Engineer: The site on this LysM domain-containing protein, from the Acinetobacter calcoaceticus/baumannii complex, is mostly strands, with greasy side chains set among backbone groups and charges. How does a binder cover the nonpolar parts while satisfying the polar ones?

The target is: MSNIHIVKKGDTLWGISNKYHIKLNELIEINGLYGRKKNLLKIGQQIYLEKENVKKYDTTLVIKIYDLKWEPITHGKLLLEYDDKCHLATSNDKGVIEDIQIEDALKGIKISFYTLKNKFELIAHHKTLPLGKKILKLSSRAMMIKGNTYKVEGIPRTNTKTIEKELKVALLHK

The starting minibinder, of 63 residues, is: MLKEKTYYVFSFEDEDGELHNIHVPKQKGKSALEIAKIAIKIAKKRGYKNPRLNSYFPRKVYE

Here is the predicted structure of the unmutated complex.
Amino acid sequence: MSNIHIVKKGDTLWGISNKYHIKLNELIEINGLYGRKKNLLKIGQQIYLEKENVKKYDTTLVIKIYDLKWEPITHGKLLLEYDDKCHLATSNDKGVIEDIQIEDALKGIKISFYTLKNKFELIAHHKTLPLGKKILKLSSRAMMIKGNTYKVEGIPRTNTKTIEKELKVALLHK
Amino acid sequence: MLKEKTYYVFSFEDEDGELHNIHVPKQKGKSALEIAKIAIKIAKKRGYKNPRLNSYFPRKVYE
């Protein structure tokens, strides 16, 4: 793609704008590099030189994750498989993961929820995705059980405090 | 005590392109197709318009 510049060591957005005879403000607008972003170029970063060449995502997902009682699961961990890659995501304090940008809707998505059995369990599989921004509402069928020392969020981690007491996760009923 | 129960998990797309999952317990003597019909009825009861089944898979749940 001849309309993309790959950032090299020593590049600045100003230097790139001069090299290609593009107004700096236009280059910023094309690439969404407002504020501090215009000074934080990384080696290998793609800089689009024309608006028509900005990468277009087929699907943008908002995932809402719920327990068995249809209450939001805050700080739950999901494994997302899309675009031939695995992505780890954590729901926010409203049980939501926002702005999941998916390049190829025809490859679909697999969504797995991390349970107290120390593994991800598949809870949704869409073989294809619709185009545009879409909401995916998922029940994990997890049951929150107030219990013991370690939350029950289902993410025990050796030698670490990454399991948060506020993070609500299903505990299988014993 | 906890019991293992098998569900089929159905992934639906509605008419507006919104996405949902529905768990339906596996039932003795019923095929996945028969259980899918139950899932479609649940989807319609939840207000999903013209729900289209995308895929399904079994999931073991402890309850």
């Amino acid at each position: 793609m001849s309309n993309i510049h790959i950032v090299k060591k020593g590049d600045t957005l100003w230097g790139i704008s001069n090299k290609y005879h593009i107004k700096l403000n236009e280059l910023i607008e094309i690439n969404g590099l407002y504020g501090r972003k215009k000074n934080l170029l990384k080696i290998g970063q793609q800089i689009y030189l024309e608006k028509e060449n900005v990468k277009k995502y087929d699907t943008t997902l908002v995932i809402k994750i719920y327990d068995l009682k249809w209450e939001p699961i805050t700080h739950g961990k999901l494994l997302l498989e899309y675009d031939d890659k695995c992505h780890l995501a954590t729901s926010n304090d409203k049980g939501v993961i926002e702005d999941i940008q998916i390049e190829d809707a025809l490859k679909g998505i697999k969504i797995s929820f991390y349970t107290l059995k120390n593994k991800f369990e598949l809870i949704a599989h869409h073989k294809t995705l619709p185009l545009g921004k879409k909401i995916l509402k998922l029940s994990s069928r997890a049951m929150m059980i107030k219990g013991n020392t370690y939350k029950v969020e289902g993410i025990p981690r050796t030698n670490t405090k990454t399991i948060e007491k506020e993070l609500k996760v299903a505990l299988l009923h014993k | 005590m906890l019991k293992e129960k098998t569900y089929y998990v159905f992934s639906f797309e509605d008419e507006d392109g919104e996405l949902h999952n529905i768990h339906v317990p596996k039932q003795k003597g019923k095929s996945a197709l028969e259980i899918a019909k139950i899932a479609i009825k649940i989807a319609k009861k939840r207000g999903y318009k013209n729900p289209r089944l995308n895929s399904y898979f079994p999931r073991k749940v402890y309850e």

Analyst: It lays its own three strands against the site, and the second makes backbone hydrogen bonds with the target. All the structures and binding outcomes here are computational estimates, and none has been measured.

Engineer: The first variant combines H20Y and I35D. What do those binder residues touch?

Analyst: H20, on the second strand, grazes the target's H126, L136 and K137, while I35, in the helix, has no lasting target contact. The variant ranks higher and becomes the current lead. The binder shifts, yet Y20 only grazes the same residues and D35 gains no steady partner. The contacts don't explain the gain, and neither change can take the credit alone.

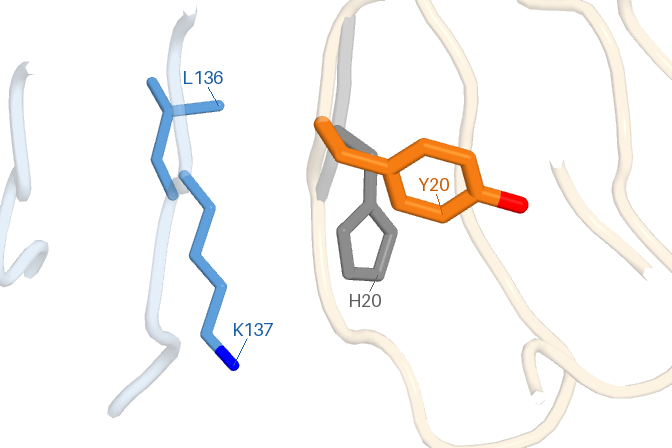
H20Y near the target's L136 and K137, with the old side chain gray, the new one orange and target residues blue. The close-ups each come from a single predicted structure, whose polar contacts are dashed; a bond that most other predictions lack is treated as absent in the text.

Engineer: What about L19A, also on the second strand?

Analyst: L19 rests against the target's H126, P130 and L136, and its backbone pairs with I135 and K137. Alanine is predicted to weaken binding sharply, and no reliable bound arrangement emerges. It could still make the backbone bonds, so the likely loss is the leucine's nonpolar bulk.

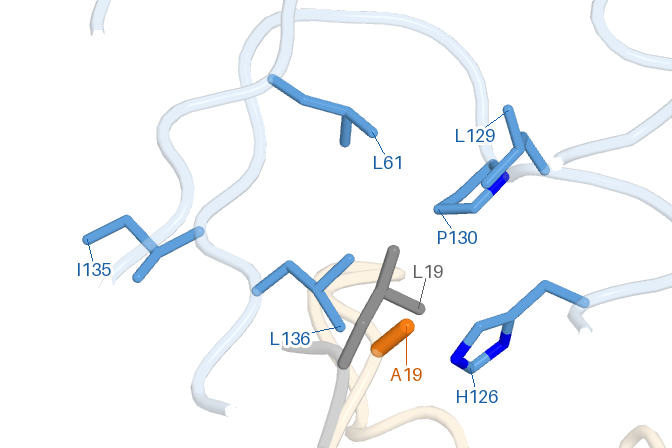
L19A overlaid on the earlier pose, with the target's H126, P130, I135 and L136.

Engineer: Suppose S11L and F57K go in together.

Analyst: S11, on the first strand, hydrogen-bonds to the backbone of target H125 and lies against H126. F57, on the third, covers the target from L122 to H125. This variant ranks far lower, and its placement is uncertain. Leucine has no hydroxyl for that bond, and lysine puts a charge on a largely nonpolar patch, so either could be responsible.

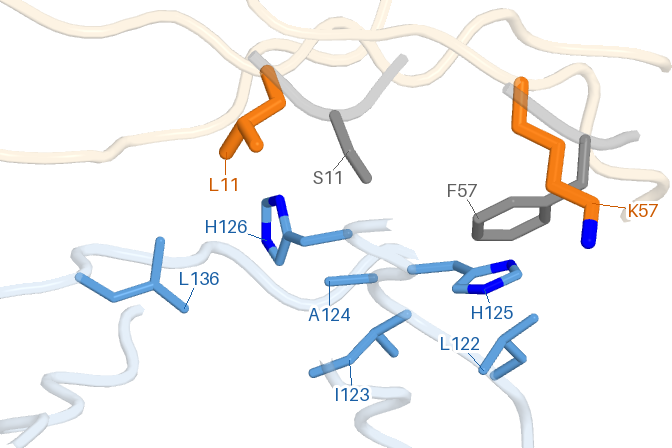
S11L and F57K beside the target stretch from L122 to H126.

Engineer: How does N21A fare?

Analyst: N21, on the second strand, hydrogen-bonds to the target backbone at I123 and S139, touches L138 and pairs its own backbone with K137. Predicted binding falls steeply, with no dependable pose. An asparagine amide can both donate and accept hydrogen bonds, and a methyl group probably leaves those target backbone groups unsatisfied.

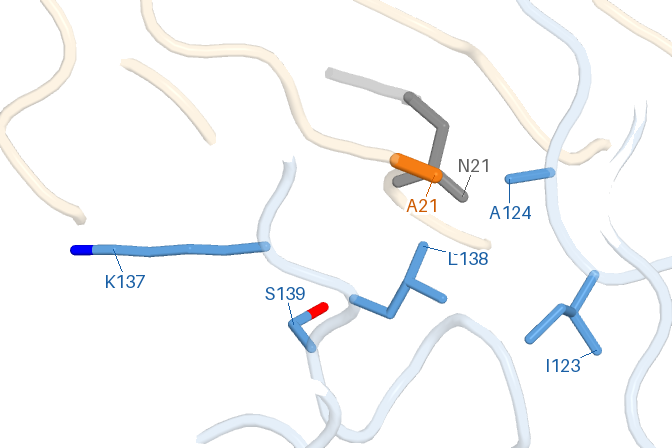
N21A with the target's I123, K137, L138 and S139.

Engineer: And N54S, on the third strand?

Analyst: N54 lies against the target's H126 and K127 and hydrogen-bonds to the K127 backbone. Serine ranks higher, so it joins Y20 and D35 in the current lead. It keeps the hydrogen bond and gives up the packing. Meanwhile binder S55 settles against H125, and binder D16 gains a backbone hydrogen bond to K134. The smaller side chain may let its neighbor sit closer.

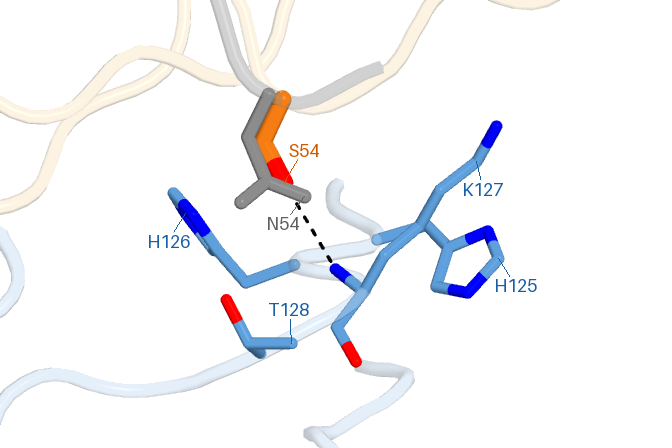
N54S beside the target's H125, H126, K127 and T128.

Engineer: Take N21W with Y48E.

Analyst: N21 bridges the target backbone at I123 and S139, and Y48, in a binder loop, just brushes target K137. The pair ranks much lower and cannot be placed with confidence. Tryptophan is probably too bulky to stand in for the amide, but this variant cannot separate its effect from the glutamate's.

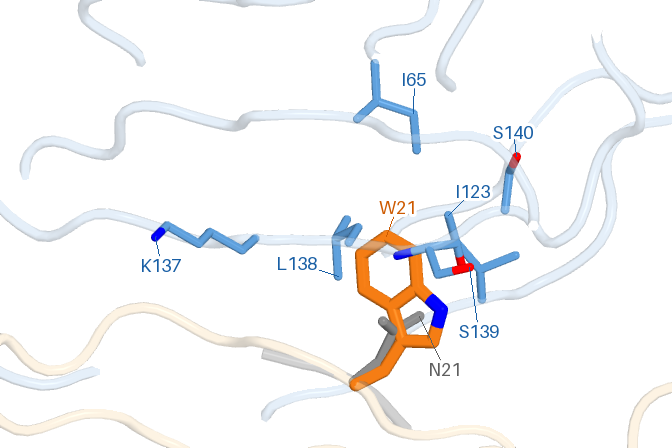
N21W overlaid on the earlier pose, among the target's I123, K137, L138 and S139.

Engineer: What happens with E13Q?

Analyst: E13, on the first strand, leans on target P130. The ranking is essentially unchanged, and the current lead keeps glutamate. Q13 hydrogen-bonds to H126 and the T128 backbone. Elsewhere, binder E18 gains a salt bridge with K137 and L19 reaches K134, while D16 loses its bond to K134. These exchanges may cancel, and the charge at 13 appears dispensable.

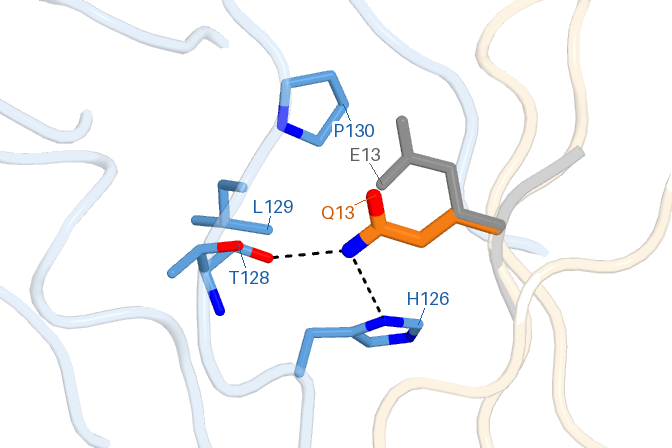
E13Q near the target's H126, T128 and P130.

Engineer: How about L19Y?

Analyst: The leucine sits among the target's H126, P130 and L136. With tyrosine, the design is predicted to bind far more weakly and has no trustworthy pose. Taken with alanine, that suggests a space of particular size and shape, which a methyl underfills and a rigid, hydroxyl-tipped ring fits badly.

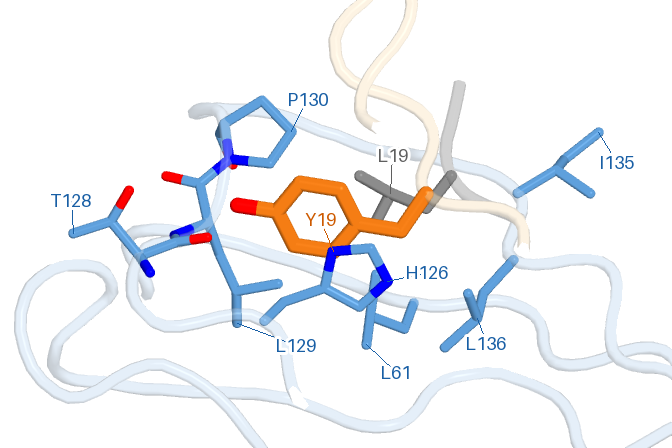
L19Y overlaid on the earlier pose, with the target's H126, P130, I135 and L136.

Engineer: Next door, Y20F removes a hydroxyl. What follows?

Analyst: Y20 makes only glancing contact with the target's H126, L136 and K137. The change is predicted to strengthen binding, and the current lead now carries F20, D35 and S54. Phenylalanine touches the same residues just as lightly, so the contacts offer no explanation. An effect on the binder's own packing is possible.

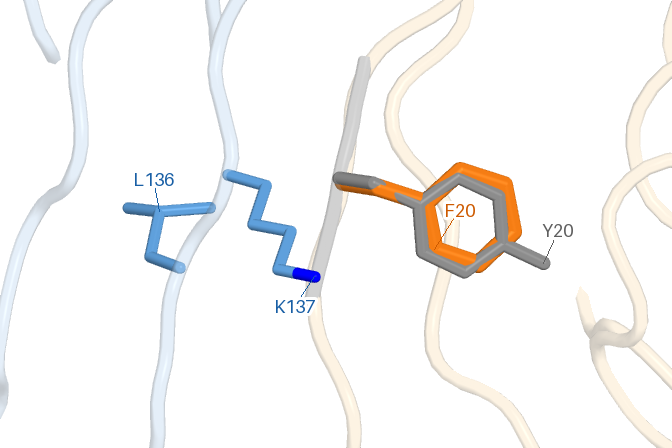
Y20F near the target's L136 and K137.

Engineer: What does Y48E do by itself?

Analyst: The loop tyrosine has just its faint contact with target K137. The variant ranks far lower. The binder moves, and E48 finds no steady partner, although a salt bridge with the lysine might seem natural. So small a lost contact hardly explains the drop, and the ring may instead support the binder's shape. This change could also have been enough to sink the earlier pairing with N21W.

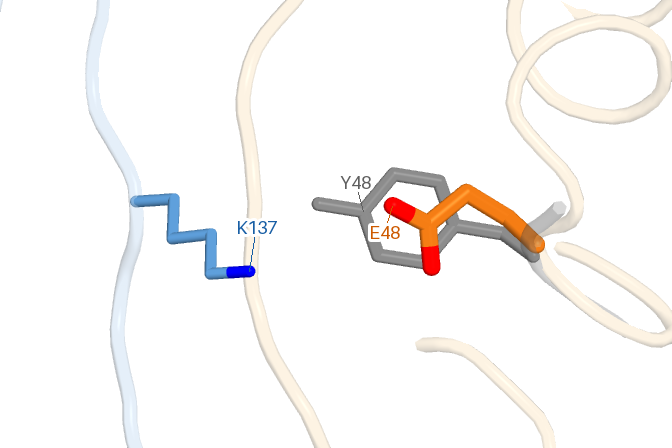
Y48E with the target's K137.

Engineer: Then N21S, which is small and polar?

Analyst: The asparagine reaches the target backbone at I123 and S139 and lies on L138. Serine is predicted to weaken binding greatly. In a shifted pose it retains only the backbone pairing with K137, while binder F57 gains contact with H125 and binder V9 leaves I123. A short hydroxyl apparently cannot span what the amide spans.

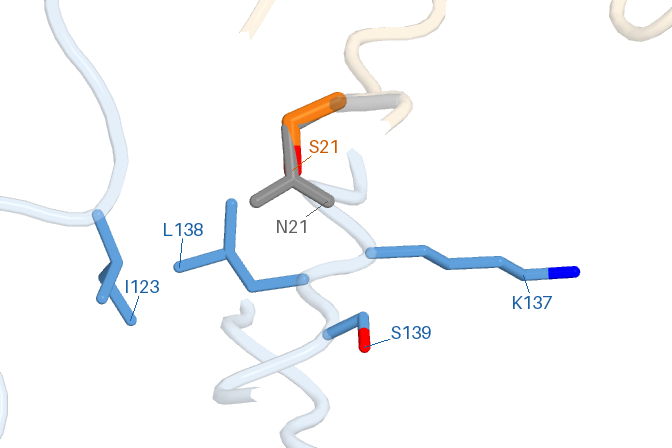
N21S with the old binder overlaid on the new pose, near the target's I123, K137, L138 and S139.

Engineer: N21Q keeps the amide and adds a carbon. How does that rank?

Analyst: Against asparagine, with its bonds to target I123 and S139, it ranks much lower. The binder shifts, and Q21 lies on A124 and hydrogen-bonds to H126 instead. Binder L19 loses its backbone pairing with I135 and K137, and V9 loses I123. With alanine and serine faring poorly too, the position seems to need both the amide and its exact reach.

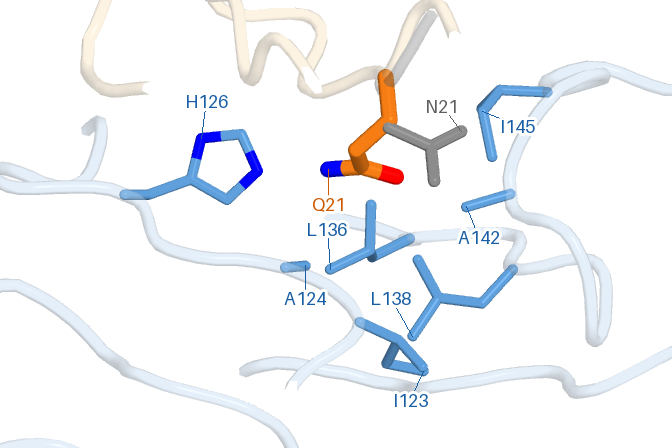
N21Q with the old binder overlaid on the new pose, near the target's I123, A124, H126 and L138.

Engineer: Consider L19A together with R46I.

Analyst: L19 nestles against the target's H126, P130 and L136, and R46, in the binder's helix, rests on target W70. Together the changes bring a large drop in rank and leave the bound arrangement unresolved. L19A did that alone in an earlier lead, so isoleucine evidently does not rescue it, and its own effect is unknown.

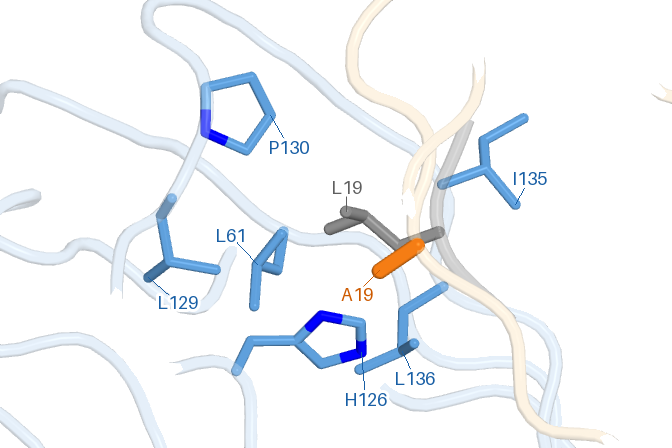
L19A overlaid on the earlier pose, near the target's H126, L129, P130 and L136.

Engineer: And H23I with F57M?

Analyst: H23, on the second strand, lies against target R141, and F57 covers L122, I123 and A124. Predicted binding is much weaker, with no convincing pose. Methionine is nonpolar but lacks a broad, flat face, and isoleucine cannot stack on arginine as a ring can. Either loss might matter. Both replacements of F57 come with another change, so its importance is not isolated.

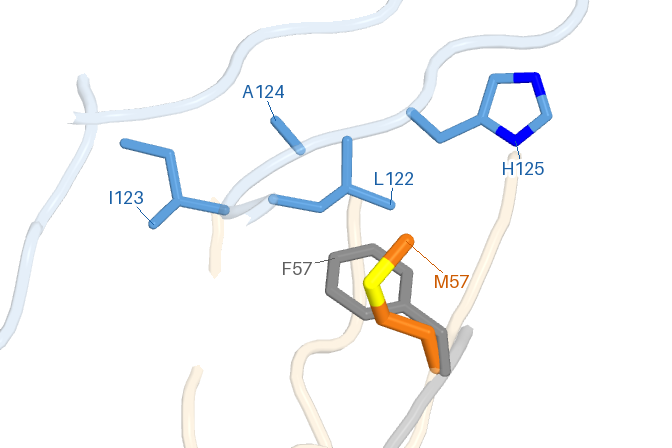
F57M overlaid on the earlier pose, along the target's L122, I123, A124 and H125.

Engineer: R59K keeps a positive charge on the third strand. What is the result?

Analyst: R59 forms a salt bridge with target E121, lies on I123 and hydrogen-bonds to the S140 backbone. Lysine ranks far lower. It keeps the salt bridge but loses the other contacts and comes near the like charge of target K151. As the pose shifts, binder N21 and H23 gain contacts with S139, and binder Y62 leaves K117. Arginine's broad guanidinium group can probably serve several partners at once in a way lysine's amine cannot.

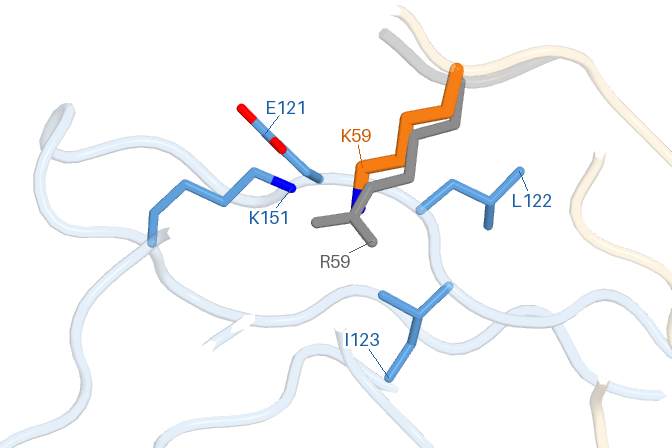
R59K with the old binder overlaid on the new pose, near the target's E121, I123 and K151.

Engineer: What of G17E, at the start of the second strand?

Analyst: G17 only skims the target's P130 and K134. The variant ranks about level with the current lead and is not carried forward. E17 rests on both residues and forms a salt bridge with K134, but the binder shifts and its D16 loses the backbone bond to that lysine. One interaction may simply replace the other.

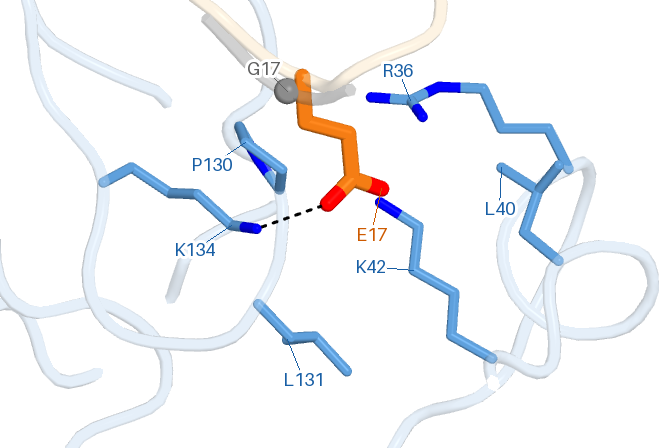
G17E near the target's P130 and K134.

Engineer: And S54N, restoring the starting residue?

Analyst: S54 hydrogen-bonds to the backbone of target K127. Going back is predicted to weaken binding substantially, so serine stays. N54 keeps that bond and again lies against H126 and K127. Binder F57 gains H125, but S55 loses its packing there and V9 loses I123. Both directions of this swap favor serine, perhaps because asparagine's bulk keeps the neighboring residues from seating well.

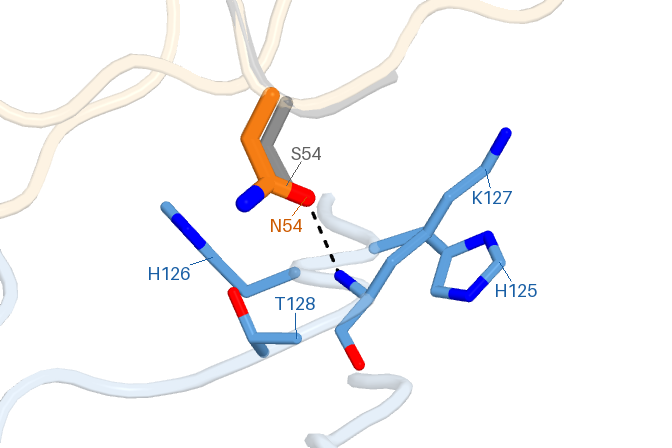
S54N alongside the target's H125, H126, K127 and T128.

Engineer: Which design comes out best overall?

Analyst: The one carrying H20F, I35D and N54S. It ranks far higher than the start, and its interface is predicted with confidence.

Its sequence is: MLKEKTYYVFSFEDEDGELFNIHVPKQKGKSALEDAKIAIKIAKKRGYKNPRLSSYFPRKVYE

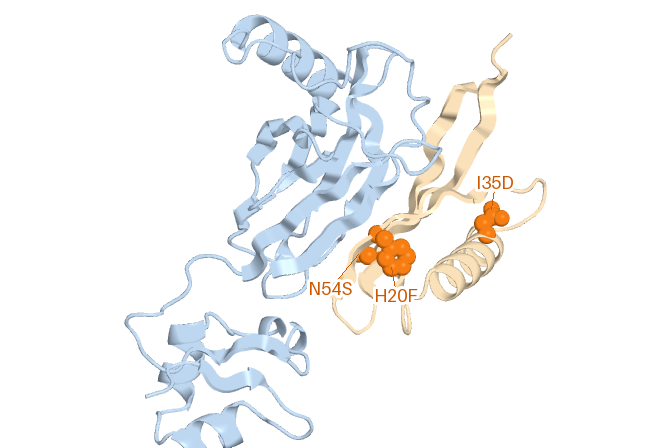
The final complex, with the target pale blue, the binder pale orange and side chains that differ from the start as orange spheres.

Engineer: So what does this target want from a binder?

Analyst: The predictions favor a strand that pairs with the target backbone at I135 and K137. It carries leucine at binder position 19, fitted against H126, P130 and L136, and asparagine at 21, reaching the backbone of I123 and S139. They also favor arginine at 59, linking E121 with S140, and a small serine at 54 beside K127. Phenylalanine at 20 and tyrosine at 48 are preferred despite scant target contact. The binder's S11 hydroxyl and its H23 and F57 rings look worth keeping, though that evidence comes only from paired changes.

The predictions argue against resizing 19 or 21, using lysine at 59 or placing glutamate at 48. Positions 13 and 17 are more forgiving, but the new polar contacts tried there bring no predicted gain.